Varying a nanobody against a Yqey-like protein

The target was a Yqey-like protein from Actinomycetes: MRESLRDDLRVALRSRDRVAITALRSALAAIDNAEAIPLDGPVAGSEHVAGAAVGLGSAEAERRLLTEEDLRSILEQEIRERRVAAAEYERHGRDDRAQRLRAEADILSQHLSPPR

The starting nanobody, numbered sequentially along its chain, was: QVQLVESGGGVVQPGRSLRLSCAASGFIFSLNAMGWYRQAPGKQRELVASIDGGGSDTYYADSVKGRFTISRDNSKNTMYLQMNSLKPEDTAVYYCAKLHKLDDDLVATVWGQGTQVTVSS

Predicted starting complex, target first:
């Protein structure tokens, strides 16, 4: 999933497809954000959780391990947020915003299908 | 799942202050722009203030500039709106929002339930 998003971003950049660029960068950023949450460090550093600090060899936090199910869940969240927001903007006369959000959601939804 | 919960609303006299809070969960708070919107009865929802993920880039609507201050504490996943010198025209339901940057626009994609602010004598 992540690699197909990156491949399509590269294609979108070459074709100057602004809607696709925006959607794909935003989705990849959401995945990177989910991986940036430290599993051990911040909990130990902020409170008295003695067990969380055991075994940490460096001061750096481990990256969160994301399964393909996690990646799908993140992408489904990004799609849902855009589609819900689009419907709301359409009801309030902002068809311009609604159309752009739906176009982004449609691009991202192509990545929910299993690879060939 | 993204959740936004507003608090701090109430009934106050003109000239007084309130501080609104928005507790956020379900996403990396520090990497996302956030905003406060309000909706007065019979009117459309309007952006009051916004703040970028790092907290350094802020925007204010002209009607609140100099009176309202948006801030965030990324260690607590909380955004604030300090509302000073409140006027009756500030009466509205105030909404916390997670913002999404379109290419040339900034839009809200997730909303809280809202908190009522009423300014009356």
């Amino acid at each position: 999933m992540r690699e197909s998003l990156r491949d399509d971003l590269r294609v979108a950049l070459r074709s100057r497809d602004r809607v696709a660029i925006t959607a794909l960068r935003s989705a990849l950023a959401a995945i990177d954000n989910a991986e940036a949450i430290p599993l051990d460090g911040p909990v130990a550093g902020s409170e008295h959780v003695a067990g969380a600090a055991v075994g940490l060899g460096s001061a750096e936090a481990e990256r969160r391990l994301l399964t393909e199910e996690d990646l799908r869940s993140i992408l489904e969240q990004e799609i849902r947020e855009r589609r819900v927001a689009a419907a709301e903007y359409e009801r309030h006369g902002r068809d311009d915003r609604a159309q752009r959000l739906r176009a982004e959601a449609d691009i991202l939804s192509q990545h929910l299908s299993p690879p060939r | 799942q993204v959740q936004l919960v507003e608090s701090g609303g109430g009934v106050v006299q003109p000239g007084r202050s309130l501080r609104l809070s928005c507790a956020a969960s379900g996403f990396i708070f520090s990497l996302n722009a956030m905003g406060w919107y309000r909706q007065a009865p019979g009117k459309q929802r309007e952006l009051v203030a916004s703040i970028d993920g790092g907290g350094s880039d802020t925007y204010y609507a002209d009607s609140v500039k100099g009176r309202f201050t948006i801030s965030r504490d990324n260690s607590k996943n909380t955004m604030y709106l300090q509302m000073n010198s409140l006027k009756p025209e500030d009466t509205a339901v105030y909404y916390c929002a997670k913002l999404h940057k379109l290419d040339d626009d900034l839009v809200a994609t997730v909303w809280g339930q809202g908190t009522q602010v009423t300014v009356s004598s």

Every structure and outcome here reflects how a prediction model saw the interface, and none was measured in a laboratory.

The first mutant, H100L+D105G, was predicted to destabilize the complex severely. In the binder's CDR3 loop, H100 had formed a hydrogen bond with target E104, and D105 a salt bridge with target R97. Neither leucine nor glycine could supply those interactions, and the mutant had no reliable placement on the target. Either loss could have been responsible, and the starting design remained the current lead.

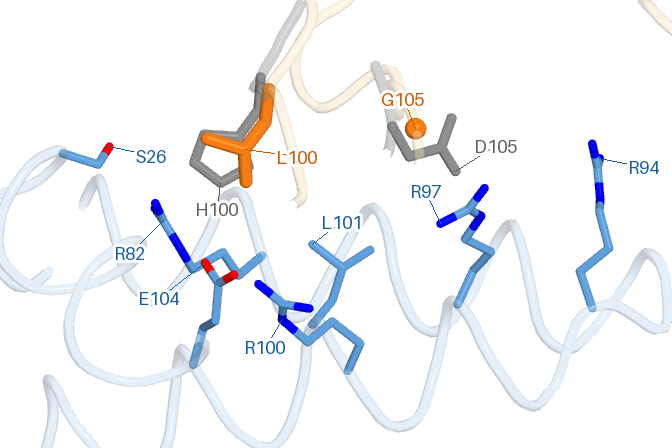
H100L+D105G near target R97, R100 and E104, with old side chains in gray, new ones in orange and target residues in blue. Only one of the repeated predictions is pictured each time, with dashes for its possible hydrogen bonds; the text follows the consensus of the predictions, so the two can differ.

L99Y+K101Q, also in CDR3, was predicted to impair binding. Binder L99 had made no consistent contact, and K101 had only grazed target T22, yet the mutant's position became uncertain. The contacts did not explain this result.

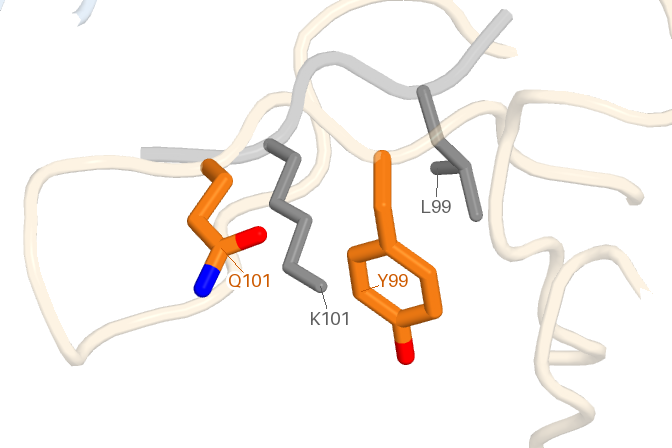
L99Y+K101Q, with no target residue near enough to be drawn.

The single change V107Y was predicted to diminish binding. This CDR3 valine had rested against target Y89, R97 and L101. With tyrosine no dependable arrangement emerged, perhaps because the large ring did not fit a space suited to a short, branched side chain.

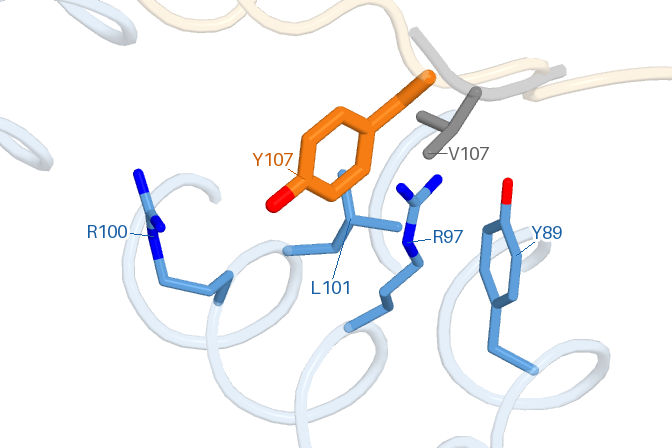
V107Y beside target Y89, R97, R100 and L101.

Together, the CDR3 changes L106N+V110Y were predicted to destabilize the complex. Binder L106 had lightly brushed target R97, while V110 had packed against target E81. The mutant could not be placed with confidence. Crowding by the tyrosine was one possible cause, although its effect could not be separated from that of the asparagine.

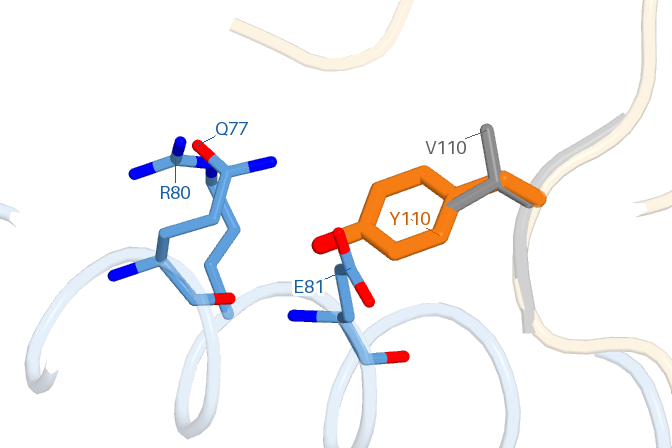
V110Y near target Q77, R80 and E81, with the mutant laid onto the earlier design's pose.

H100E was predicted to impair binding greatly. It put a carboxylate where the binder's histidine had bonded to target E104, and no clear binding mode remained. Repulsion between the two glutamates, added to the lost hydrogen bond, was a likely explanation.

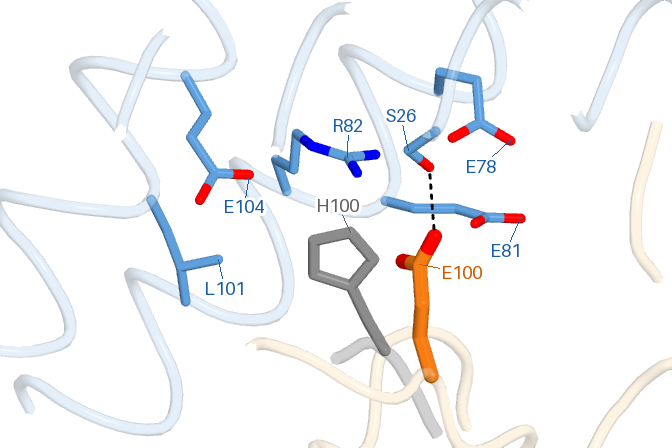
H100E among target E78, E81, R82 and E104.

T109M was predicted to stabilize the complex. The CDR3 threonine had packed only against target A85, whereas methionine reached E81, R82 and L101 as well. Its long, flexible, nonpolar side chain probably filled space along the target's helices, where even charged residues offer carbon stems to lie against. This mutant became the current lead, and M109 was carried forward.

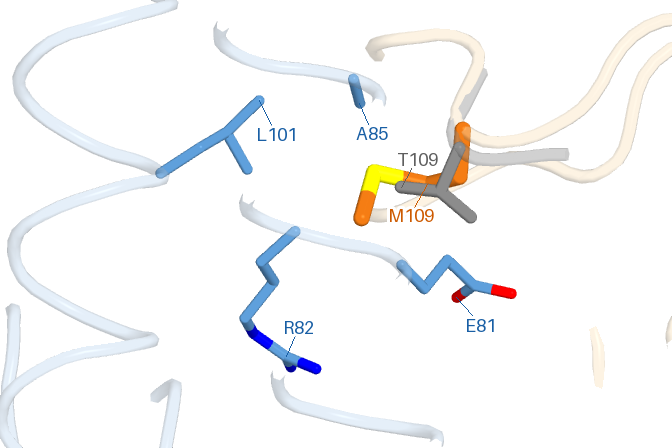
T109M with target E81, R82, A85 and L101.

Relative to that lead, I28T+M109Y was predicted to diminish binding sharply. I28, in the binder's CDR1, had leaned on target N33. The pair made that residue smaller and more polar while replacing the flexible methionine with a rigid ring. Either change might have spoiled the packing, and the mutant's orientation was unresolved.

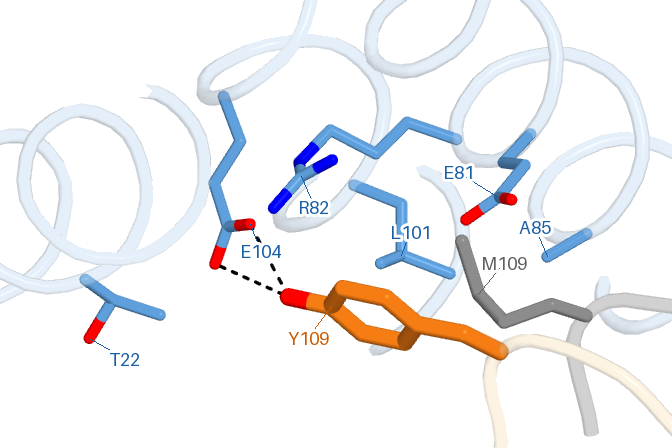
M109Y near target E81, R82, A85 and L101.

H100D+M109H was predicted to destabilize the complex strongly, and it gave no trustworthy structure. Like the earlier glutamate, aspartate presumably set a negative charge against target E104. The polar histidine may also have undone the packing provided by binder M109.

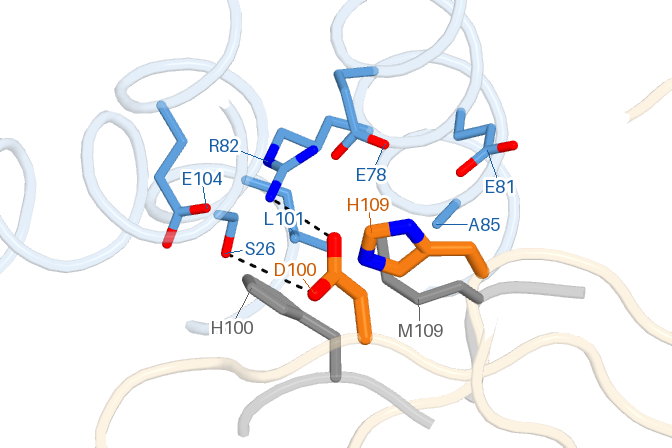
H100D+M109H near target E81, R82, A85 and E104.

The pair K98H+M109H was predicted to impair binding severely. K98, at the start of the binder's CDR3, had both packed against target E81 and formed a salt bridge with it. Histidine, shorter and mostly uncharged, was unlikely to preserve that bridge. However, M109 was lost at the same time, and the uncertain structure could not show which mattered more.

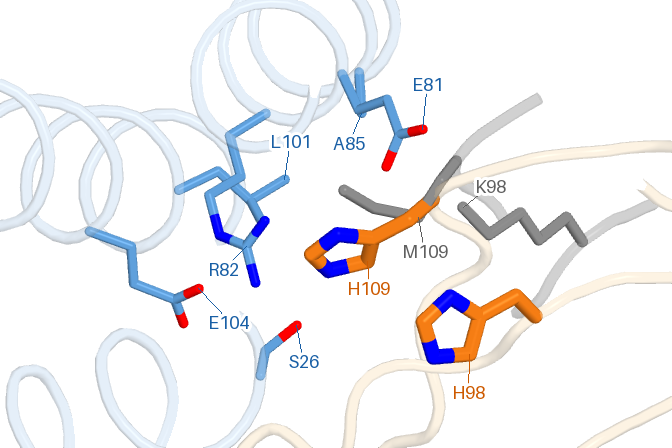
K98H+M109H beside target E81, R82, A85 and L101.

On its own, H100R was predicted to diminish binding. Arginine replaced the hydrogen bond to target E104 with a salt bridge, but it also brought its positive charge close to target R82, and binder V107 lost contact with target L101. These costs apparently outweighed the new bridge. With both an acid and a base nearby, this site seemed to suit neither charge.

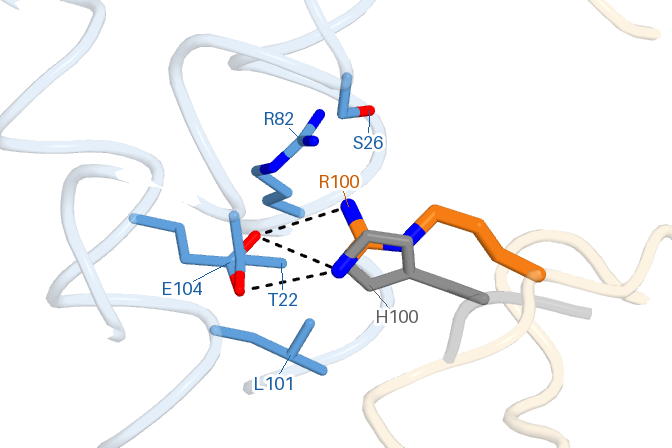
H100R with target R82, L101 and E104.

L31E+K98L was predicted to destabilize the complex greatly. Binder L31, in CDR1, had packed against target N33 and now became charged, while position 98 lost the charge that had paired with target E81. No reliable placement was found. Both mutants lacking K98 fared badly, which suggested that its salt bridge mattered, though neither tested it alone.

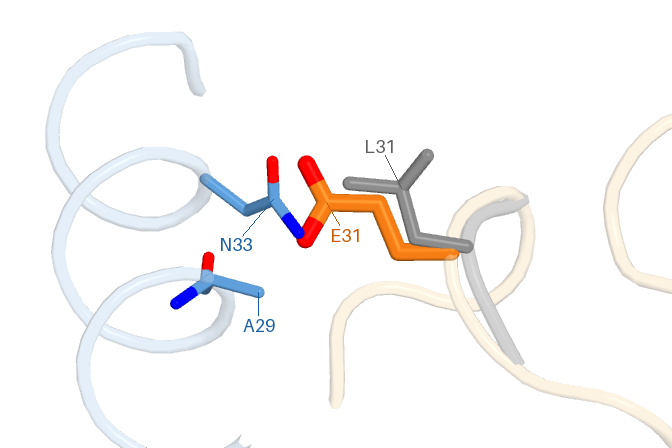
L31E near target A29 and N33, with the mutant laid onto the earlier design's pose.

G54S, in CDR2, was predicted to leave binding essentially unchanged. Neither glycine nor serine made a lasting contact with the target, and new packing between binder D103 and target R18 brought no evident benefit. The change was not kept.

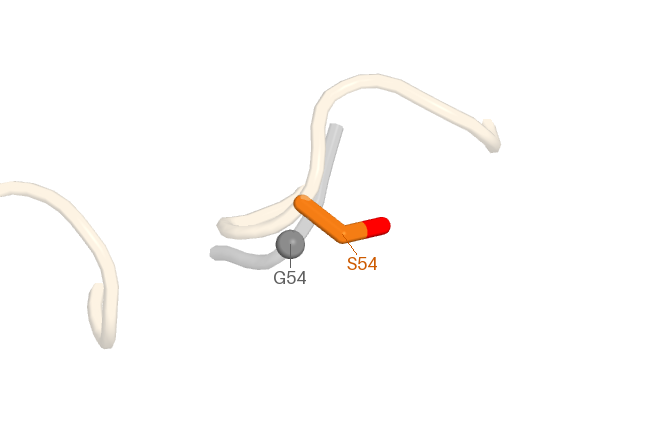
G54S, with no target residue close enough to be shown.

L102F+M109A was predicted to boost binding greatly. In CDR3, L102 had packed only against target R100 in the current lead, whereas phenylalanine met Y89, R97, R100 and L101. A flat aromatic ring is well suited to such a surface of tyrosine, leucine and arginine side chains. Alanine at binder position 109 kept only the contact with target E81.

The binder also shifted on the target. Its framework residue V2 came against target Q77, and its D105 gained a hydrogen bond to target Y89. In exchange, binder H100 lost its bond to target E104, binder V107 left target R97 and L101, and framework R45 approached the like charge of target R91. The smaller alanine may have let the ring settle in, but neither change was tested separately. Both were carried forward in the new current lead.

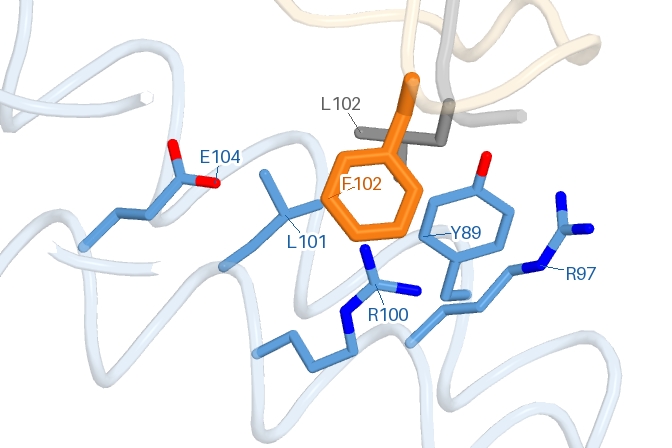
L102F among target Y89, R97, R100 and L101, with the old binder laid onto the new pose.

In this background, A108I+A109N was predicted to impair binding severely. Binder A108 had skimmed target V84, A85 and E88, and A109 had sat against target E81. The mutant found no convincing position, possibly because this stretch of CDR3 now ran too close to the helix to accept larger side chains.

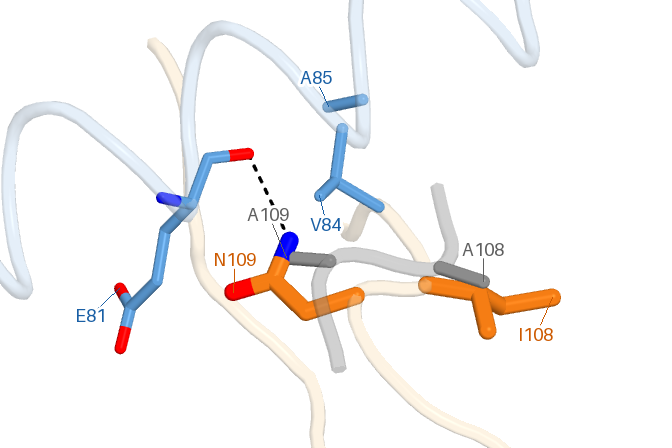
A108I+A109N beside target E81, V84 and A85.

V110Q was predicted to diminish binding sharply. Valine had packed against target E81, but glutamine made only glancing contact with Q77, R80 and V84. The effect spread along the loop, as binder F102 left target Y89, R97 and R100 for R82 and A85. The compact valine therefore seemed to help hold the aromatic ring in place from a distance.

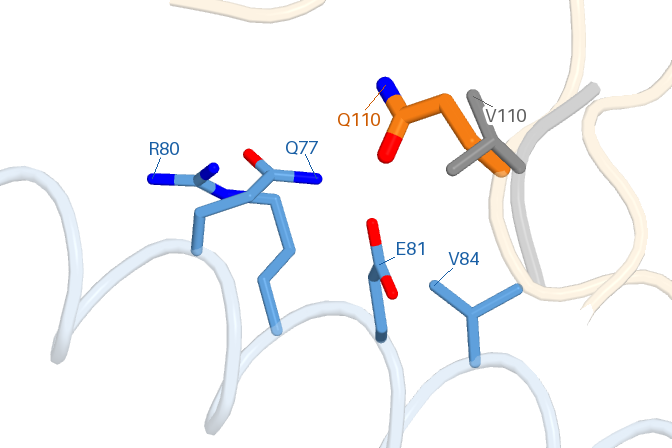
V110Q with target Q77, R80, E81 and V84.

The combination V107A+A109S was predicted to destabilize the complex strongly. In the current lead, binder V107 lay against target A85, E88 and Y89, and trimming it to alanine probably gave up much of that packing. Serine meanwhile added a hydroxyl to the binder residue facing target E81. The resulting structure was too uncertain to apportion the loss.

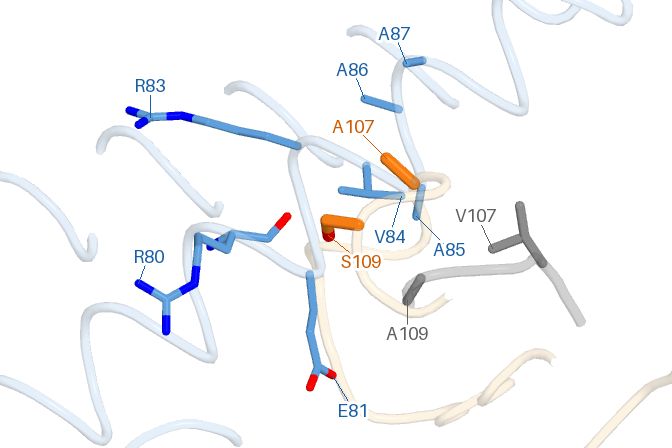
V107A+A109S near target E81, V84 and A85, with the mutant laid onto the earlier design's pose.

V107I+A108V was predicted to impair binding greatly. Both side chains stayed nonpolar and grew only modestly beside target A85 and E88, yet the binder no longer had a well-defined position. This suggested a close fit with little spare room at one or both sites.

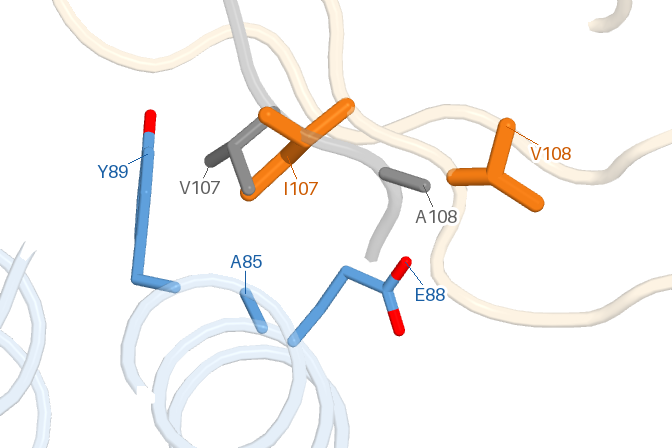
V107I+A108V beside target A85, E88 and Y89.

H100F was predicted to have little effect on binding. In the shifted pose, the binder's histidine only brushed target R82 and L101, and phenylalanine packed against both without a clear gain. The ring was probably tolerated because it was uncharged and the hydrogen bond to target E104 was already gone. The current lead kept H100.

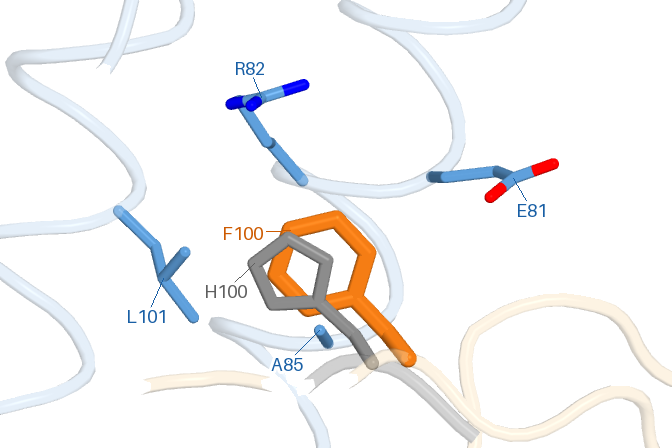
H100F with target E81, R82, A85 and L101.

A109R was predicted to destabilize the complex severely. Where alanine had simply packed against target E81, arginine formed salt bridges with E78 and E81 but came near the positive R82. The pose shifted, restoring binder H100's bond to target E104, binder V107's contact with target R97 and a backbone hydrogen bond from binder A108 to target Y89. Binder R45 also moved away from target R91. Against these gains, binder V2 and K98 lost their packing on target Q77 and E81, respectively. Repulsion and disturbed packing apparently cost more than the added polar contacts returned.

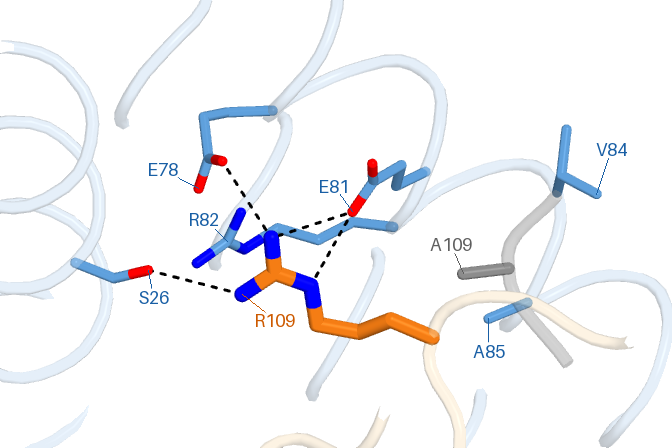
A109R among target E78, E81, R82 and A85.

The best design overall differed from the start by L102F+T109A, having passed through methionine at position 109. These changes were predicted to improve binding greatly over the starting nanobody, although confidence in the modelled interface was only moderate.

Its sequence was: QVQLVESGGGVVQPGRSLRLSCAASGFIFSLNAMGWYRQAPGKQRELVASIDGGGSDTYYADSVKGRFTISRDNSKNTMYLQMNSLKPEDTAVYYCAKLHKFDDDLVAAVWGQGTQVTVSS

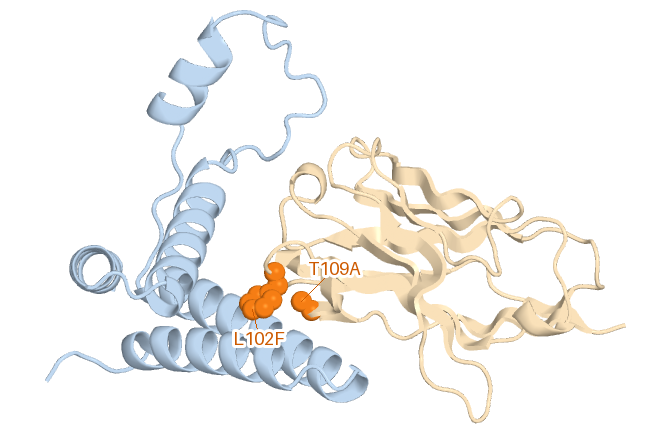
The whole final complex, with the target in pale blue, the binder in pale orange and the side chains that differ from the start as orange spheres.

Taken together, the predictions favored a binder that laid CDR3 closely along the target's helices. They favored an aromatic ring at binder position 102, against target Y89, R97, R100 and L101, in combination with alanine at 109. Compact nonpolar residues completed the fit, with binder V107 on target A85, E88 and Y89, a small alanine at 108, and binder V110 on target E81. Around them, binder K98, D103 and D105 paired with the opposite charges of target E81, R100 and R97, while binder I28 and V2 packed against target N33 and Q77.

The predictions disfavored either charge at binder position 100, arginine at 109, tyrosine at 107 and glutamine at 110. With less certainty, because the changes came in pairs, they also argued against removing K98 or resizing residues 107 to 109 in the final loop. On this target, a new salt bridge was not predicted to help when it also brought a positive charge near target R82 and disturbed the existing packing.